The surface this nanobody covers, on a CULT domain-containing protein from Filarioidea, combines aromatic side chains on neighbouring strands with loops of mixed nonpolar and acidic character. All the structures and outcomes described here come from computer prediction of the interface, not from measurement.

Target: MLVGGARSGSWSGSRAKGGDVVSSNILIDIQVYHRYMYLLWLMCYVVLTVPAGSMTLLCRNCGHSIVKGSALTNEKSAKAIRSYNMSILGRNQLVQVFENAVPEKFDVITASTAELELTGKSHIADTWWPNYEWTVCICPRCGFHLGWSFQSGNIQAKVHKSFVGLVLDYLISEGYVNVMTWVPQFGDG

Starting nanobody: QVQLQESGGGVVGPGGSLRLACAFSGRLSSNYRLAWFRQTPGEERDFVAAISWSGSRTSYGDFVEGRFTITRDNAKNTVNLQMNFLKPEDTADYYCAAADQYRPSGTIRYWGQGTQVTVSS

Here is the predicted structure of the unmutated complex.
């Protein structure tokens, strides 16, 4: 299915397409009209039926599926410099903004689980969630940095809590990709 | 083990230009952004410019106002800051830094020794 439709909308005049007697011009125009109306109905149908079940955020760099909307959470941190709410995959999500020392600001959402590859060791220093160690997370398909895993653990505790922080600007919704004519490459690669 | 060495500082008149260079050695990986900061006595360091490891993303402090350009030479392991239209308020010590762009918060661990830029009539 093509998003953005056919680009060849210009009609060169006479004799570019099909024979032209007066009555066959009318018949040709009717057939072309029905084809365009059919294509328009297909495009409208696709737009109107883009499922609310495009419930997945994708890696903006390569399109790999990263997180389902059902896994999104709202793990608050006092270290966020600001926050706001946003509708993401039909869910009201807390977006928290953090800043690293570079400086660089990140609009972060959280999830209980995601399709990520953890790289390197975990660290407690410089964490955005106190008492949680962080580990860098990359896209398992293309290696693009997408965020961090945060893990709280006490050897004496029976349960270790973990979640992931994902950089919102490094993700794109599956539904959005399906209706765009192009997806810009995003990030430092 | 990571070492950063600035060069190119000096004295210049208002409206003049200087080109700073930062040579880096040691084990830096693609995780690092390279940056310039500046400091006047008694003040905290101000962010001037940063560039990603690949060179594809740059950012600048607001006071730069399009006058400075950060670039990177992968073959020479250098990062350069072209400074044009210099003003007296640009007088400062300029520091090269390397920051792990993936580390959530904290302080920058790798700094150069600094190079003085003086803009005076």

Numbering is sequential along each chain, with no antibody scheme applied. Substitutions are always in the binder, and each trial is compared with the parent, the best design up to that point.

The first trial makes Arg103→Ser, Ser105→Asp and Thr107→Ile in CDR3. Arg103 lies against target Trp134 and forms a salt bridge with Asp126, Ser105 hydrogen-bonds to that aspartate's backbone, and Thr107 grazes the surface. The variant ranks far worse and has no reliable docked position. Removing a positive charge while adding a negative one near target Asp126 may be responsible.

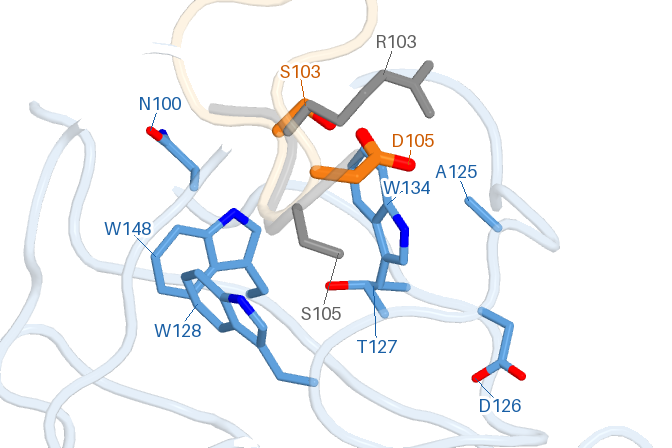
Ser105→Asp and Arg103→Ser near target Asp126 and Trp134, with old side chains gray, new ones orange and target residues blue. Dashes in these pictures mark polar contacts in a single prediction; the text follows the consensus of the predictions, so the two can differ.

Next come Ser52→Asn and Pro104→Glu. Ser52, in CDR2, hydrogen-bonds to target Asp188, while Pro104 nestles among target Trp128, Trp134 and Trp148. Predicted affinity is much lower, and the binding geometry becomes uncertain. A carboxylate probably fits poorly in a pocket walled by tryptophans.

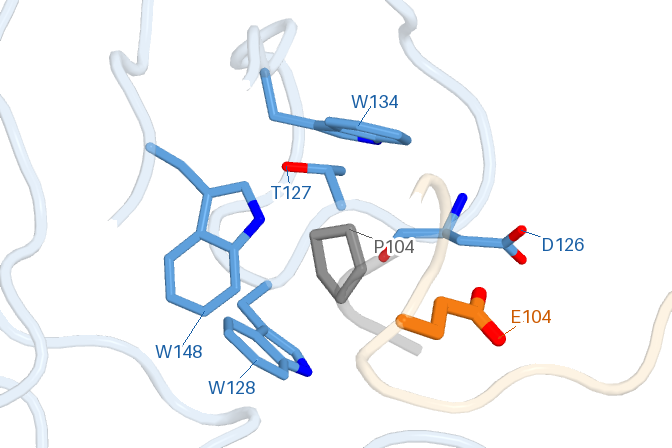
Pro104→Glu, laid onto the parent's pose, among target Trp128, Trp134 and Trp148.

The third trial combines Ser30→Arg, Ala50→Trp and Arg57→Glu. Ser30 has no stable contact, Ala50 just reaches target Val102, and Arg57 rests on target Gly187 and Asp188. This design ranks better and becomes the parent. Trp50 covers target Val102 and Glu104 and hydrogen-bonds to the Pro103 backbone, while binder Gln101 gains hydrogen bonds to target Glu104 and Tyr170. Arg30 and Glu57 make no lasting contact, and three CDR2 serines lose their bonds to target Asp188. The indole, filling space that alanine leaves empty, plausibly outweighs that loss.

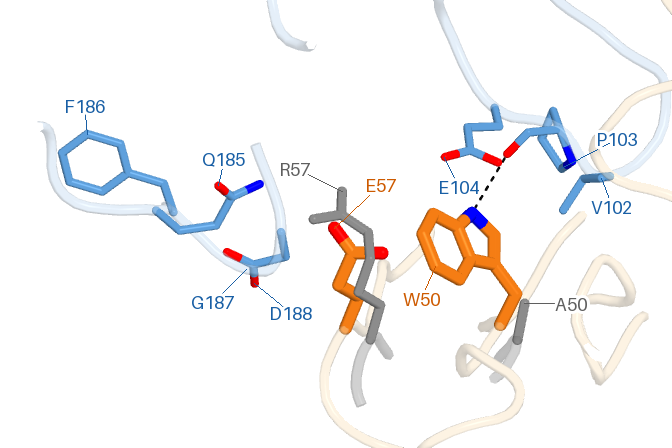
Ala50→Trp and Arg57→Glu with target Val102, Pro103, Glu104 and Asp188.

Thr58→Arg and Ala99→Leu then alter a CDR2 residue with no steady contact and a CDR3 residue touching target Val102. The pair is expected to reduce affinity sharply. Arg58 finds no partner, and Leu99 reaches both target Ala101 and Val102, but binder Gln101 lets go of target Glu104. Leucine may crowd the loop, though the contacts do not explain so large a drop.

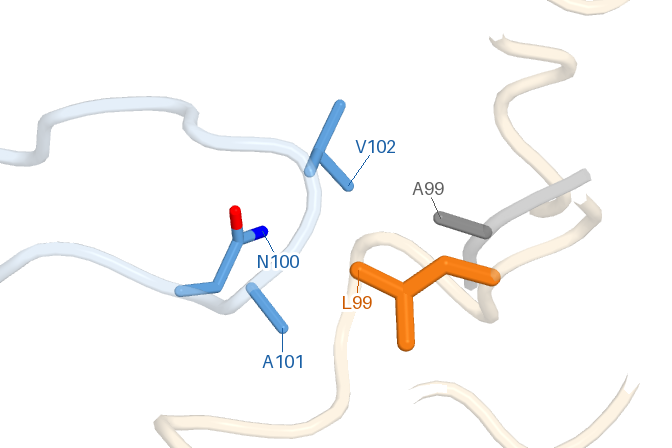
Ala99→Leu beside target Asn100, Ala101 and Val102.

The fifth trial pairs Gln101→Glu with Pro104→Met. Gln101 hydrogen-bonds to target Asn100, Glu104 and Tyr170, and Pro104 contacts target Trp128 and Trp134. The result ranks far worse, with no dependable placement on the target. Likely costs are repulsion from target Glu104 and the loss of proline's rigidity.

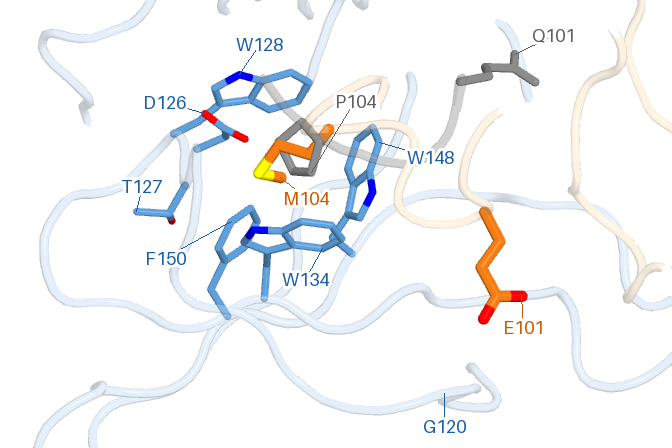
Pro104→Met and Gln101→Glu, shown with target Trp128, Trp134, Trp148 and Phe150.

Trp50→Ala, Glu57→Arg and Thr107→Glu follow. Trp50 spans target Val102 to Glu104, Glu57 is unengaged, and Thr107 brushes target Ala101. Together they are predicted to diminish binding. Ala50 hardly reaches target Val102, Arg57 and Glu107 make only glancing contacts, and binder Gln101 loses its side-chain bonds. The missing indole is the likeliest cause.

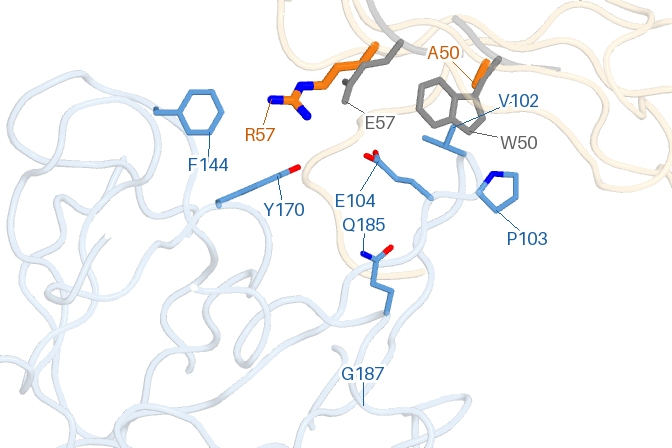
Trp50→Ala and Glu57→Arg with target Val102, Pro103, Glu104 and Tyr170.

The seventh trial rewrites three consecutive residues with Tyr102→Gly, Arg103→Lys and Pro104→Phe. Tyr102 lies against target Val136 and His145 and bonds through its backbone to Trp148. Arg103 pairs with target Asp126, and Pro104 sits in the tryptophan pocket. Predicted affinity is far lower, and the complex cannot be modelled with confidence. Losing both the tyrosine ring and the proline probably leaves the loop too flexible.

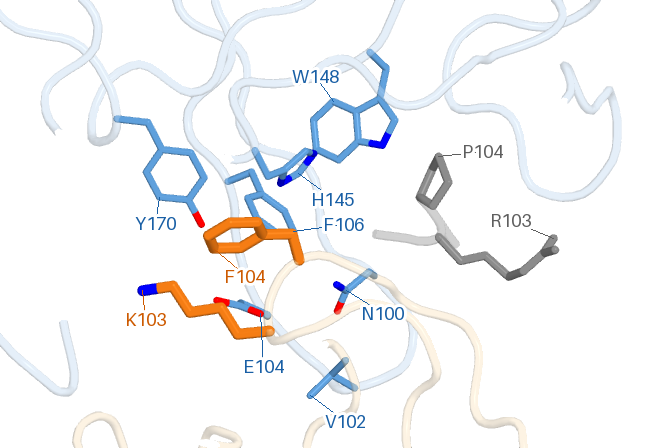
Pro104→Phe and Arg103→Lys, laid onto the parent's pose, with target Asn100, His145 and Trp148.

Gln101→Glu is next tried with Tyr102→Ser, changing the residues that meet target Glu104 and His145, respectively. This ranks much worse, and the binder's position is unresolved. Serine cannot cover the surface that tyrosine does, and the added acid may again repel target Glu104.

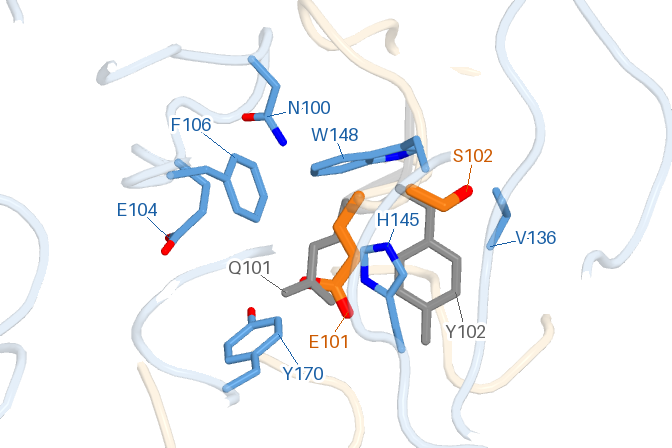
Gln101→Glu and Tyr102→Ser near target Glu104, Val136, His145 and Trp148.

The ninth trial makes Ser105→Gly and Ile108→His. Ser105 bonds to the backbone of target Asp126 through both its main chain and its hydroxyl, and Ile108 leans on target Ala101. The substitutions are expected to enhance affinity, and both are carried forward. Gly105 keeps the main-chain bond, while His108 makes only faint contacts. Binder Ala99 and Arg109 now engage target Ala101, and Pro104 regains target Trp148, although Gln101 loses its side-chain bonds. Glycine's backbone freedom may let CDR3 settle more closely.

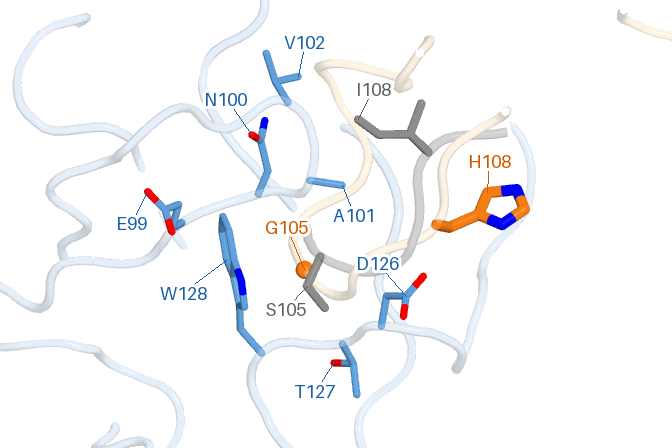
Ser105→Gly and Ile108→His near target Ala101, Asp126 and Trp128.

Ala35→Phe, Trp50→Arg and Pro104→Tyr are tested together. Ala35, in CDR1, skims target Val102, Trp50 covers the same loop, and Pro104 touches all three pocket tryptophans. The combination is predicted to diminish binding greatly, and no trustworthy pose emerges. Two bulky rings may overfill their sites, while arginine is a poor stand-in for the broad indole.

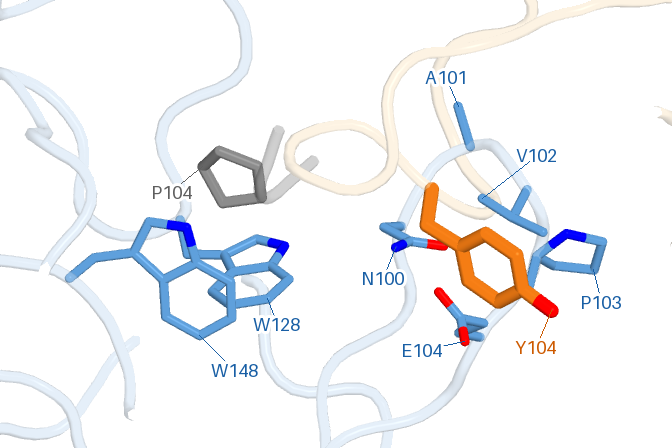
Pro104→Tyr, laid onto the parent's pose, with target Trp128 and Trp148.

The eleventh trial applies Trp50→Ala and Gly105→Ser, where tryptophan holds target Val102 to Glu104 and glycine bonds to the target Asp126 backbone. It ranks worse. Ser105 recovers its extra hydrogen bond and binder His108 takes over from Arg109 at target Ala101, but Ala50 keeps only a trace of contact. The added polar bonds apparently do not make up for the lost packing.

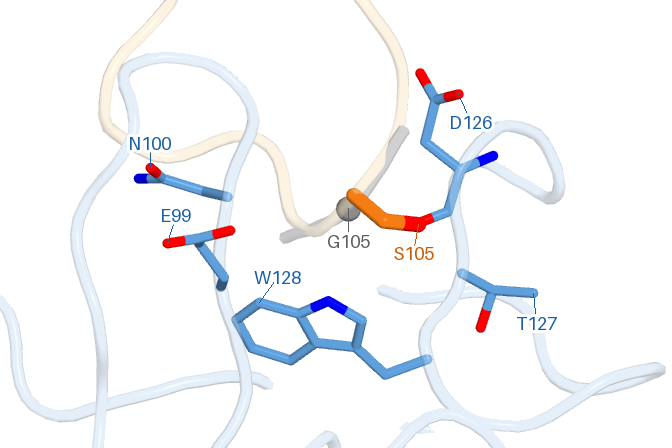
Gly105→Ser beside target Asp126, Thr127 and Trp128.

Next, Glu57→Arg accompanies Arg103→Tyr. Glu57 has no steady partner, whereas Arg103 contacts target Trp134 and forms the salt bridge with Asp126. Predicted affinity is higher, making this the new parent. Arg57 forms a salt bridge with target Glu104, and Tyr103 lies against target Ala125 and Trp134. Binder Gly105 releases target Asp126, while Pro104 adds target Thr127, Phe150 and a bond between its backbone and that of Trp128. The new charge pair and fuller packing could each contribute, and the Asp126 salt bridge appears dispensable.

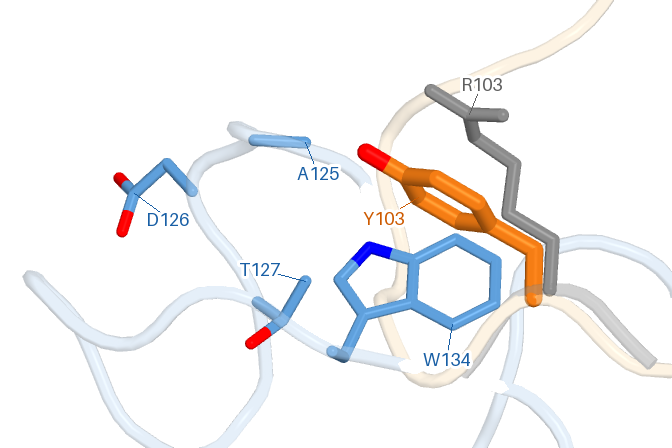
Arg103→Tyr near target Ala125, Asp126 and Trp134.

The thirteenth trial brings together Ser52→Asn, Gln101→Glu and Pro104→Met. Ser52 is now free of stable contacts, Gln101 bonds through its backbone to target Asn100, and Pro104 fills the aromatic pocket. The design ranks worse. Asn52 bonds to target Asp188 and Met104 keeps the pocket contacts, so methionine can fit here. However, Glu101 sits close to target Glu104, and binder Gly105 and Arg109 lose contacts with target Ala101. Charge repulsion and a shifted loop are plausible costs.

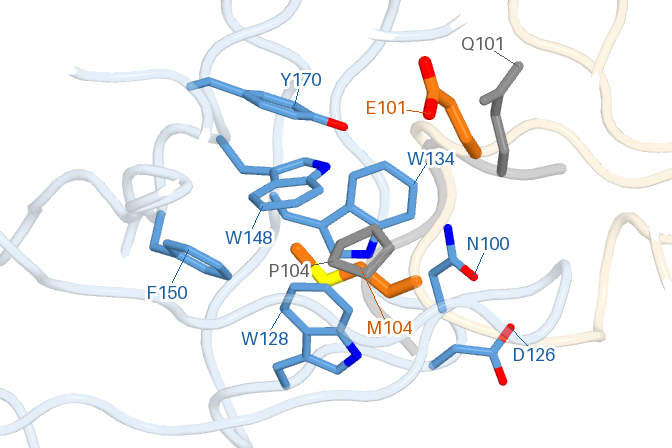
Pro104→Met and Gln101→Glu with target Asn100, Trp128, Trp134 and Trp148.

Trp50→Ala and Tyr103→Ser replace the rings that rest on target Val102 to Glu104 and on target Ala125 and Trp134, respectively. They are expected to reduce affinity. Ala50 only grazes target Val102, and Ser103 keeps target Trp134 but loses Ala125. Less nonpolar surface is probably buried at both sites.

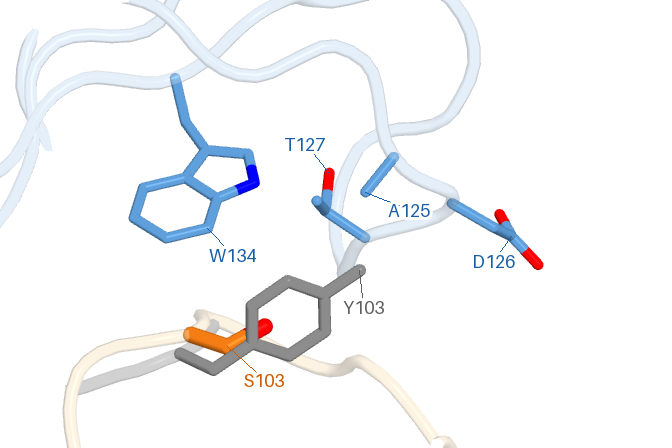
Tyr103→Ser near target Ala125 and Trp134.

Then come Gly106→Ala and Arg109→Tyr. Gly106 lightly touches target Glu99, Asn100, Ala101 and Trp128, and Arg109 lies along target Ala101 and bonds to its backbone. Predicted affinity is much lower. Tyr109 bonds to both target Ala101 and Val102, yet Ala106 only brushes Ala101, binder Ala99 loses that same residue, and Pro104 loses target Phe150. Even a methyl group at 106 may distort the turn, but these contact changes are modest for such a fall.

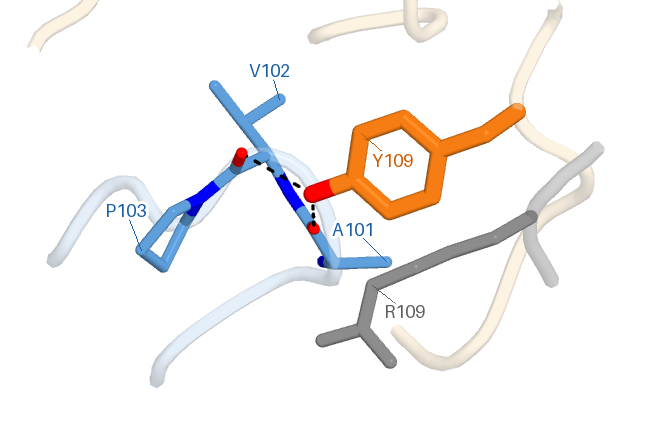
Arg109→Tyr beside target Ala101, Val102 and Pro103.

In another trial, Pro104→Lys, Gly105→Ser and Gly106→Leu replace the pocket proline, a glycine bonded to the target Ala101 backbone, and its lightly touching neighbour. The variant ranks far worse and cannot be placed reliably. Putting a charge among the tryptophans while restricting both glycine positions probably disrupts the turn.

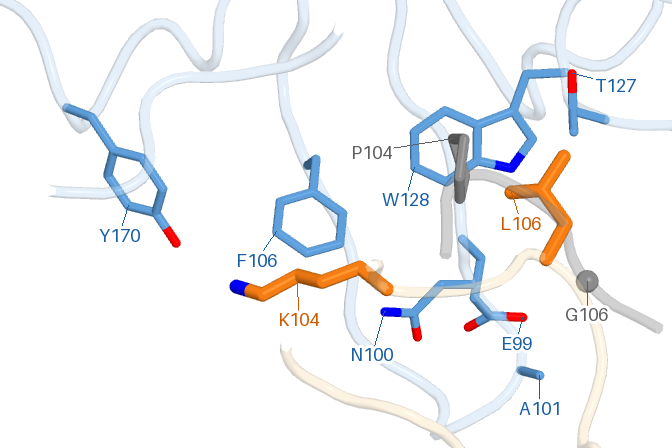
Pro104→Lys and Gly106→Leu, laid onto the parent's pose, with target Asn100, Ala101 and Trp128.

The best design overall comes from the twelfth trial. It ranks far better than the start and has a confidently predicted interface. It carries Ser30→Arg, Ala50→Trp, Arg103→Tyr, Ser105→Gly and Ile108→His, with the original Arg57 restored.

Final nanobody: QVQLQESGGGVVGPGGSLRLACAFSGRLSRNYRLAWFRQTPGEERDFVAWISWSGSRTSYGDFVEGRFTITRDNAKNTVNLQMNFLKPEDTADYYCAAADQYYPGGTHRYWGQGTQVTVSS

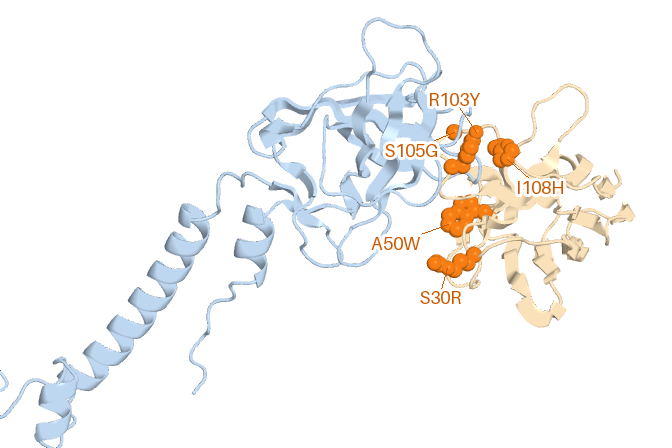
The final complex, with the target pale blue, the binder pale orange and side chains that differ from the start as orange spheres.

The predictions favor a binder that grips two neighbouring features, though every trial changes several residues and individual roles remain inferences. For the target's pocket of Trp128, Trp134, Trp148 and Phe150, they favor a compact, rigid proline at binder position 104, preceded by aromatic residues at 102 and 103 and followed by glycines at 105 and 106. For the target loop from Asn100 to Glu104, they favor a broad tryptophan at binder position 50, Phe47 against target Pro103, and arginines at 33 and 57 to pair with target Glu104. A small Ala99, neutral Gln101 and Arg109 complete the binder's hold on that loop.

Salt bridging to target Asp126 and hydrogen bonding to Asp188 look optional. The substitutions to avoid are those seen only in lower-ranked designs: charges or large rings at binder position 104, an acid at 101, loss of the rings at 50 or 102, and added bulk at 99 or 106.